Student: The target is YpuI, an uncharacterized protein from Bacillus subtilis.

Target sequence: MKEAKCERQIHEGKIPNEMGHSIVRAQTQKTGEFLSMVVNTVNDYLNQTTLESLQAELPIEKGYCCDVLSTLRRMAVFCEGGAEACRRLLMQEPFQEARAEKTLYNVYHQCIEEFFMPKKDTWCENSRASYTGVSAIEFYHAVPASLEQLLLPLSAAFLKMREELAHYEASGSSMAPIR

Starting nanobody: QLQLVETGGGLVKPGGSLRLSCVVSGFDIIYYIMAWVRQAPGKELEWVSSILAFSGTTYYEDSVKGRFTISTDNAKNTLYLQMSSLKPEDTAVYYCARGPYSPRNVGRRGGHWGQGTQVTVSS

A model of the two together, with the target as the first chain:
């Protein structure tokens, strides 16, 4: 039975390569893997971290610690939703290119841009990151080393993903593009 | 279940080189931050280097910048530390670790660490 499927001949017709389909599908897969990495990395940190453990590393204001942890939890939730949406698209036959483009648009705004503009006053985008090689974000207050070592590499990855997804933020149904 | 196994340590003269390896099983390193930490005799744990395996983005403690290179082979689920221009001050047990380094929480949480490999830099 399995050999019968393997013996099925592939038509070598002059069917054009589905390059556009392949490109959006590849981006959907990479974006899903990125979002899964964010979720795993953030949850791994949060599972080992309490308000008390942060203050033991560096005695910083409790309100700021709470805001940072809340921002991380929020980010993990949105990234998990985006990762699930990508996974569902990749499981569908045929691959729904228009839905994938809409999903990538949503990820750009809900996950990527939100990372650089948190709802709480925790950090802000460092617009000079590409020039200086430092973090793509700046914390409003001093933070423990464990938090820096979490967010420095993540912020660099978010910056690269924002560049890759920029094509989808201007899909005709989006807000005005970036200045 | 989770297992991190370091190898490649040994005795080396000052100015020499070593390459440490950490073979990981039980999770895929591409989804995590991986780190090297070290402990010299009588000293506290010191963070050495980190990598986000997904992107290859790396970070180094100041004293090892330019001498050490962290890398991964994601297909082999393996973390590396290439050490060059070794100094007696680099003598330590080197540990492979998962997650962002937190020296104050290492023993308390039971961390995801290997057993360590000894590096000795001596004339």
């Amino acid at each position: 039975m399995k050999e019968a499927k393997c013996e099925r001949q592939i038509h070598e017709g002059k069917i054009p390569n589905e390059m556009g389909h392949s490109i959006v599908r590849a981006q959907t897969q990479k974006t899903g893997e990125f979002l899964s990495m964010v979720v795993n990395t953030v949850n791994d940190y949060l599972n080992q971290t309490t308000l008390e453990s942060l203050q033991a590393e560096l005695p910083i204001e409790k309100g700021y610690c709470c805001d940072v942890l809340s921002t991380l939890r929020r980010m993990a939730v949105f990234c998990e939703g985006g990762a699930e949406a990508c996974r569902r698209l990749l499981m569908q036959e045929p691959f729904q290119e228009a839905r994938a483009e809409k999903t990538l648009y949503n990820v750009y705004h809900q996950c990527i841009e939100e990372f650089f503009m948190p709802k709480k006053d925790t950090w802000c985008e460092n617009s000079r990151a590409s020039y200086t090689g430092v973090s793509a974000i700046e914390f409003y207050h001093a933070v423990p080393a464990s938090l820096e070592q979490l967010l420095l590499p993540l912020s660099a990855a978010f910056l690269k993903m924002r560049e890759e997804l920029a094509h989808y933020e201007a899909s005709g149904s989006s807000m005005a593009p970036i200045r | 279940q989770l297992q991190l196994v370091e190898t490649g340590g040994g005795l080396v003269k000052p100015g020499g080189s070593l390459r440490l390896s950490c073979v990981v099983s039980g999770f895929d390193i591409i989804y995590y931050i991986m780190a090297w930490v070290r402990q010299a005799p009588g000293k506290e744990l010191e963070w050495v280097s980190s990598i986000l395996a997904f992107s290859g983005t790396t970070y180094y403690e100041d004293s090892v910048k330019g001498r050490f290179t962290i890398s991964t082979d994601n297909a082999k689920n393996t973390l590396y530390l290439q050490m060059s221009s070794l100094k007696p001050e680099d003598t330590a047990v080197y540990y492979c670790a998962r997650g962002p380094y937190s020296p104050r929480n290492v023993g308390r949480r039971g961390g995801h660490w290997g057993q360590g490999t000894q590096v000795t830099v001596s004339s």

All structures and binding effects discussed here are computed predictions, not measurements.

The first round changes the binder's Y to R at position 32, Y to H at 101 and R to W at 104. What happens?

Tutor: Predicted affinity is probably lower, so the starting design remains the parent sequence. R32 keeps the tyrosine's contacts with target N40 and D44 and adds a salt bridge to D44, while W104 covers more of the surface around target A56. However, position 101 loses its backbone hydrogen bond to target Q149, and binder Y31 loses one to target T41. Those losses may outweigh the gains.

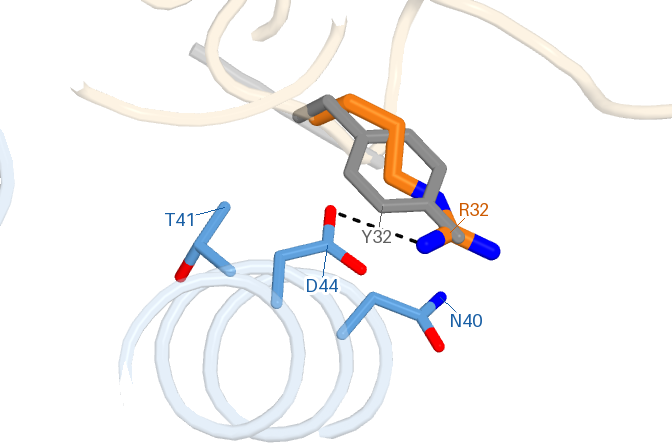
Y to R at position 32 beside target N40, T41 and D44, with the old side chain gray, the new one orange and target residues blue. Each close-up shows one of several predicted models, with close polar atoms joined by dashes; the text goes by what most predictions agree on, which may be fewer bonds.

Student: What about P to L at position 100, S to G at 102 and R to K at 109?

Tutor: This variant is expected to be a weaker binder and is dropped. P100 rests against target Y45, Q149 and L150, whereas leucine finds no lasting contact. Glycine gives up the serine's hydrogen bond to target E57, position 109 stays peripheral, and the binder shifts on the target.

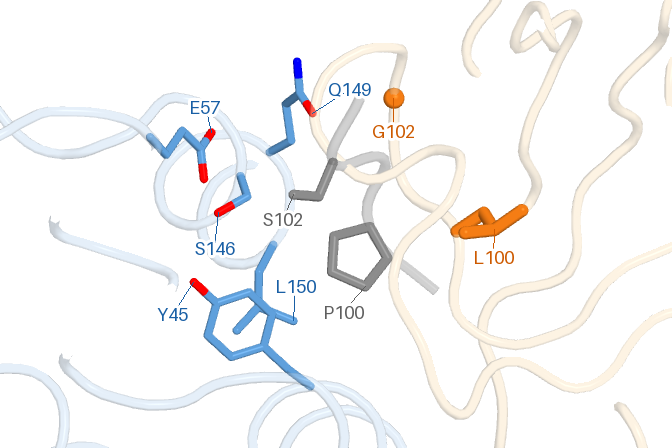
P to L at position 100 and S to G at 102, with target Y45, E57, Q149 and L150.

Student: And Y to K at position 31 with S to F at 55?

Tutor: Predicted affinity increases, and this becomes the parent sequence. S55 has no stable partner, but phenylalanine lies against target F34, A157, K160 and M161, a largely nonpolar patch that suits an aromatic ring. K31 keeps the backbone hydrogen bond to target T41 while losing the tyrosine's packing against S36 and M37. F55 is the likelier source of the gain, though the edits arrive together.

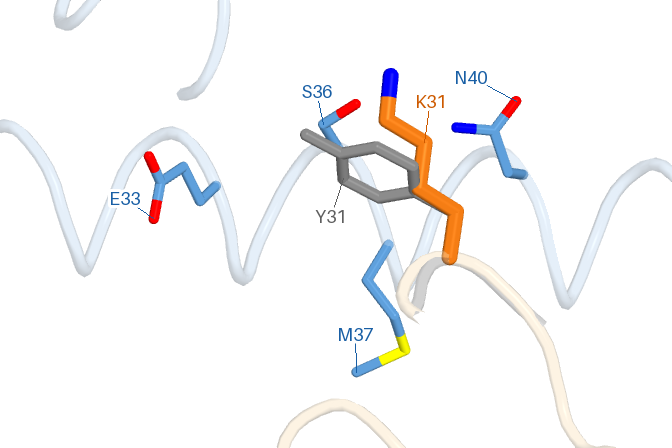
Y to K at position 31, near target E33, S36, M37 and N40.

Student: How do Y to W at position 101 and N to Q at 105 fare?

Tutor: Predicted affinity is about the same, so the parent sequence stays. The old residues only brush the target. W101 makes a backbone hydrogen bond to target Q149, and Q105 bonds to target Q48. Such bonds may gain little because they replace bonds to water.

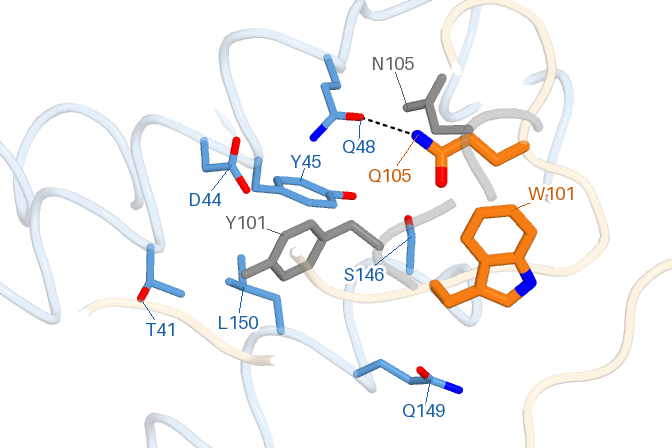
Y to W at position 101 and N to Q at 105, with target Y45, Q48, S146 and Q149.

Student: Suppose we take F to Q at position 54, F to L at 55, S to T at 102 and H to S at 112?

Tutor: That set is predicted to be very damaging and is discarded. In the parent sequence, F54 covers target K30, E33, F34 and M37, with F55 alongside, while S102 and H112 make little contact. The variant cannot be placed reliably, so losing both rings is only a plausible explanation.

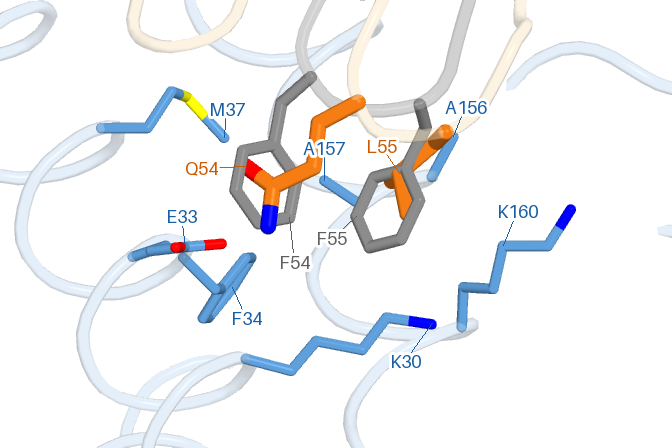
F to Q at position 54 and F to L at 55, with target F34, M37, A157 and K160.

Student: What comes of K to H at position 31 and P to L at 100?

Tutor: The design is predicted to bind far more weakly, and neither edit is kept. Histidine loses the backbone hydrogen bond to target T41 and only grazes that helix. L100 touches target Q149, as proline does, and also L150, but binder I33, L52 and F54 each lose packing. The pair may unsettle the wider interface.

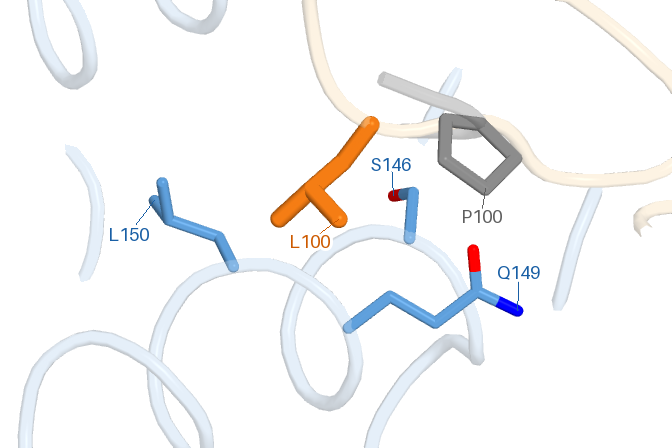
P to L at position 100, beside target S146, Q149 and L150.

Student: What about Y to N at position 32, I to Y at 33, R to H at 98 and Y to Q at 101?

Tutor: Predicted affinity decreases sharply, leaving the parent sequence in place. There, Y32 lies against target N40 and D44, I33 fits among target T41, L150 and P153, and R98 forms a salt bridge with target D44. Histidine is shorter and mostly neutral, and tyrosine may crowd position 33, but no dependable binding arrangement emerges to test either idea.

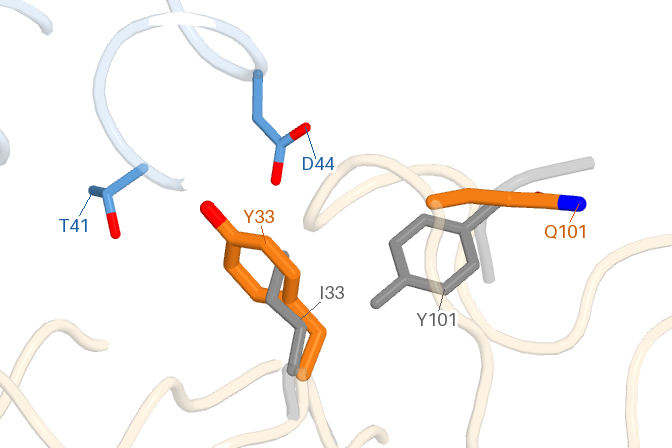
I to Y at position 33 and Y to Q at 101, with target T41 and D44 and the old binder overlaid on the new pose.

Student: And Y to N at position 32, F to H at 55 and Y to W at 101?

Tutor: This is expected to be a much weaker binder and is set aside. Its placement on the target is uncertain. Since W101 appears tolerated in round four, suspicion falls on removing the Y32 ring and offering polar histidine to the nonpolar patch that F55 covers.

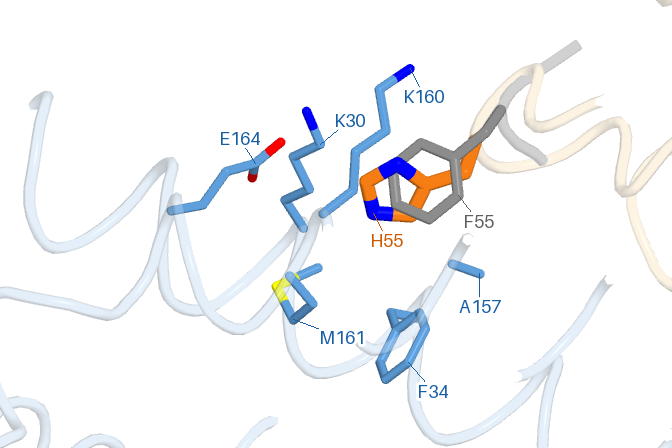
F to H at position 55, among target F34, A157, K160 and M161.

Student: What follows from K to Y at position 31 and F to L at 54?

Tutor: The pair is predicted to be tolerated, with no clear gain, so the parent sequence is unchanged. Y31 regains target S36 and M37 and keeps the backbone bond to T41. L54 holds target E33 and F34 but lets go of K30 and M37. A smaller nonpolar residue seems acceptable at 54, although the edits could offset each other.

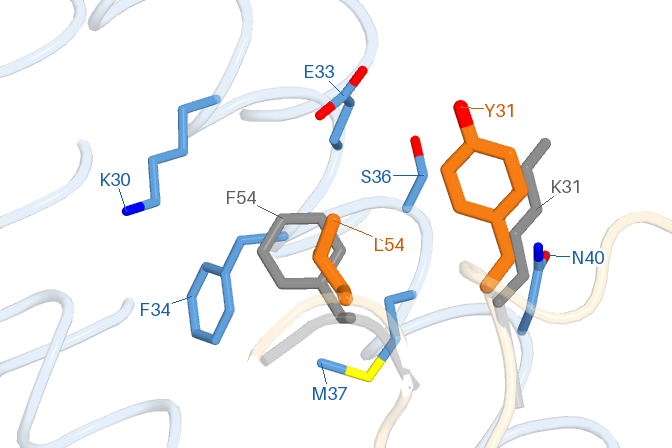
K to Y at position 31 and F to L at 54, with target E33, F34, S36 and M37.

Student: How about K to Y at position 31, I to L at 33 and F to Y at 54?

Tutor: Predicted affinity is far lower, and the set is rejected. Y54 hydrogen bonds to target E33 but loses the phenylalanine's packing against K30, F34 and M37. L33 loses target L150, and the backbone bond from position 31 moves from target T41 to N40. The added hydroxyl may draw the ring at 54 off its nonpolar seat, but this round does not isolate it.

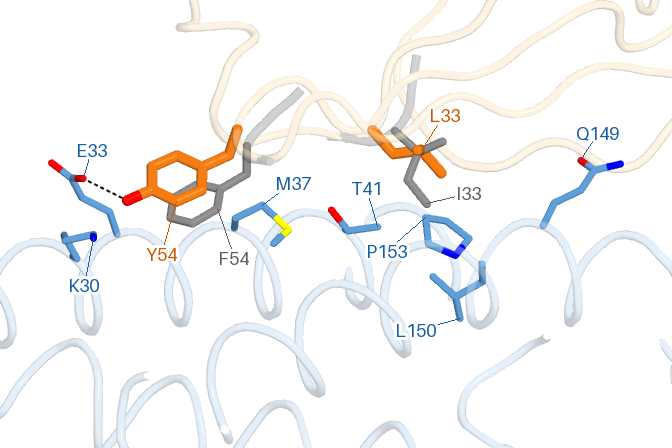
I to L at position 33 and F to Y at 54, with target E33, M37, T41 and P153.

Student: What do F to S at position 55 and Y to N at 101 do?

Tutor: They are predicted to be strongly damaging and are not carried forward. Serine merely skims target A157, giving up the ring's contacts with F34, K160 and M161. N101 gains a backbone bond to target Q149, apparently too little to compensate. Together with round three, this supports an important role for F55.

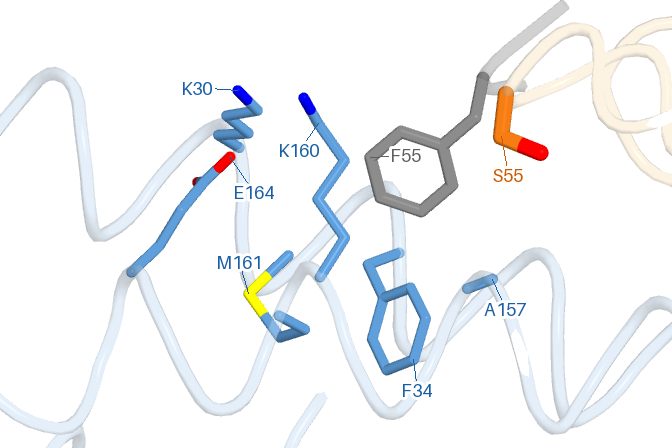
F to S at position 55, with target F34, A157, K160 and M161.

Student: And F to W at position 55, R to N at 98 and H to S at 112?

Tutor: The variant is predicted to bind much more weakly, so the parent sequence stands. No trustworthy bound structure emerges. Asparagine cannot replace the salt bridge from R98 to target D44, and tryptophan may be too bulky for the F55 site, but their effects cannot be separated.

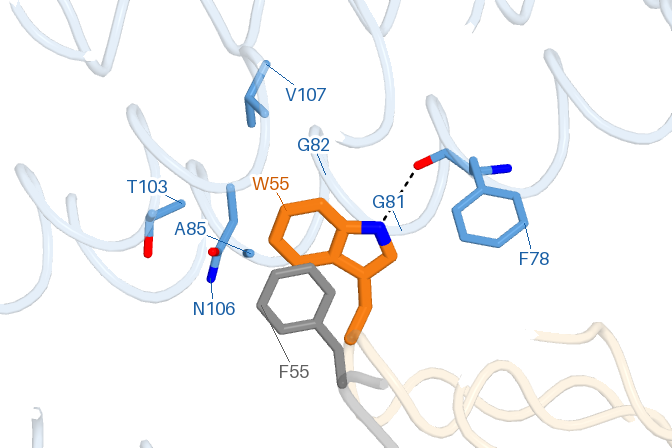
F to W at position 55, with target F78, A85, T103 and V107 and the old binder overlaid on the new pose.

Student: What happens with I to L at position 33, T to I at 57 and G to S at 110?

Tutor: This design is predicted to bind more tightly and becomes the parent sequence. T57 hardly reaches target K160, whereas isoleucine settles against A156, A157 and K160, plausibly extending the nonpolar contact beside binder F55. S110 meets target Q48, where glycine has no stable contact. L33 keeps target P153 but loses T41 and L150, so it may simply be carried along.

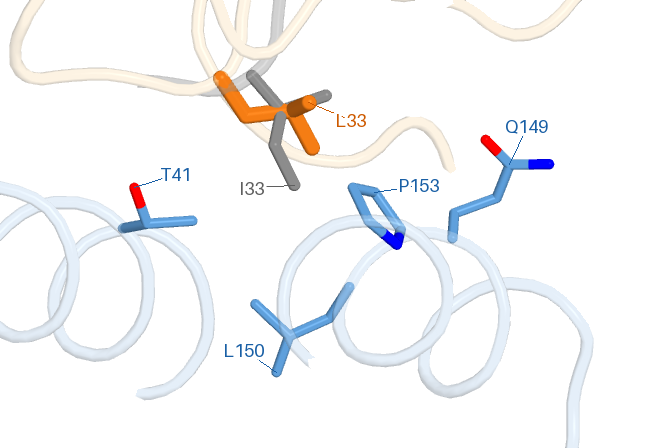
I to L at position 33, near target T41, Q149, L150 and P153.

Student: What about P to V at position 100, S to G at 102, R to P at 104 and R to E at 109?

Tutor: Predicted affinity is slightly higher, and all four edits enter the parent sequence. Position 102 trades a hydrogen bond to target E57 for a backbone bond to Q149, and binder K31 gains a bond to target S36. Yet V100 loses most of the proline's packing, P104 gives up target A56 and E57, and E109 loses a faint touch on target Q48. The contacts do not clearly explain the small gain.

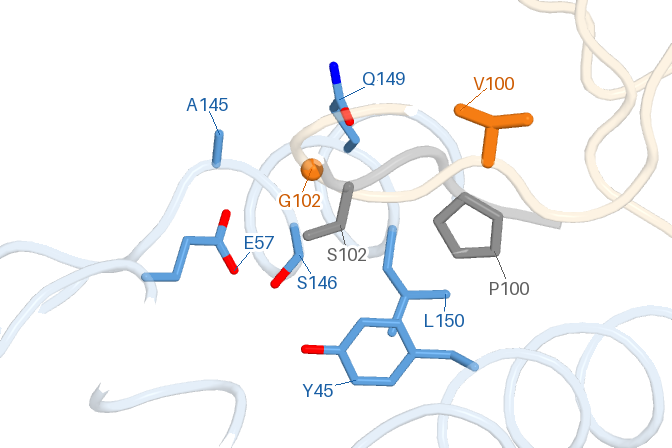
P to V at position 100 and S to G at 102, with target Y45, E57, S146 and Q149.

Student: How do F to Y at position 54, G to Y at 99 and G to T at 107 fare?

Tutor: Predicted affinity decreases greatly, and the edits are dropped. As in round ten, Y54 bonds to target E33 while leaving F34 and M37, which strengthens the suspicion about its hydroxyl. Other causes remain possible: Y99 swaps the glycine's backbone bond to target Q48 for contact with Q149, T107 stays clear of the target, and binder K31 loses its hydrogen bonds.

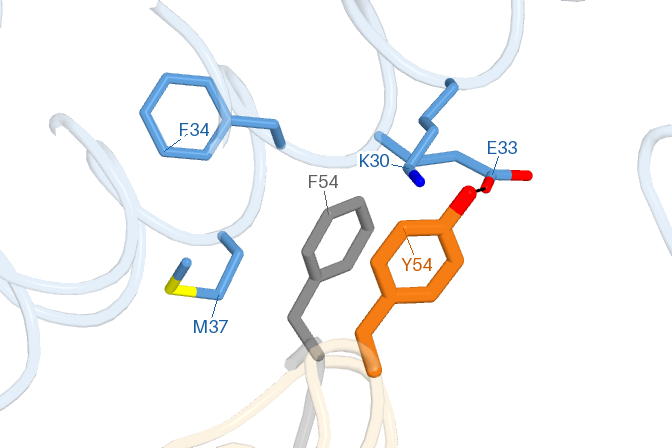
F to Y at position 54, beside target K30, E33, F34 and M37.

Student: Which design comes out best overall?

Tutor: The one from round fourteen, which is expected to be a far stronger binder than the start. It carries K31, L33, F55, I57, V100, G102, P104, E109 and S110.

Final sequence: QLQLVETGGGLVKPGGSLRLSCVVSGFDIIKYLMAWVRQAPGKELEWVSSILAFFGITYYEDSVKGRFTISTDNAKNTLYLQMSSLKPEDTAVYYCARGVYGPPNVGRESGHWGQGTQVTVSS

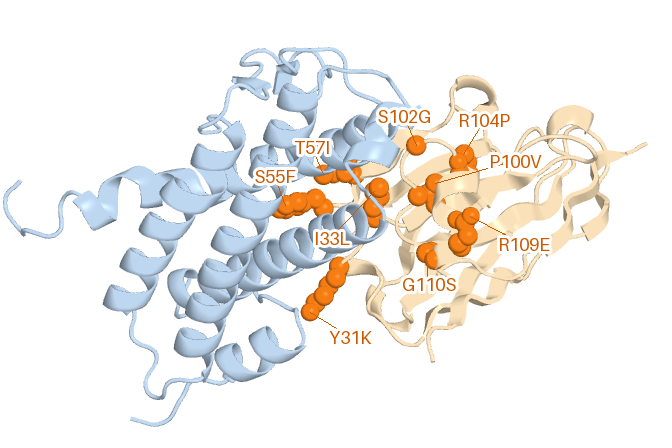
The whole final complex, with the target pale blue, the binder pale orange and side chains that differ from the start as orange spheres.

Student: So what does this target want from a binder?

Tutor: The predictions favor a nonpolar CDR2 loop laid against the target's helices. Binder L52 and F54 cover the region around target M37, F55 spans target F34, A157, K160 and M161, and I57 and Y59 continue across target A156, P153 and L152. Phenylalanine at 55 has the best support, and leucine appears acceptable at 54.

Beside that patch, they favor keeping Y32 and positively charged R98 against target D44, an aliphatic residue at 33, and backbone hydrogen bonds from binder positions 31, 99 and 102 to target T41, Q48 and Q149, respectively. Lysine or tyrosine can serve at 31, and tyrosine or tryptophan at 101.

They disfavor designs with tyrosine or glutamine at 54, asparagine at 32, leucine at 100, or replacements for F55 or R98, although each warning is inferred from combined edits. In these models, a new hydrogen bond seldom makes up for lost nonpolar packing in CDR2.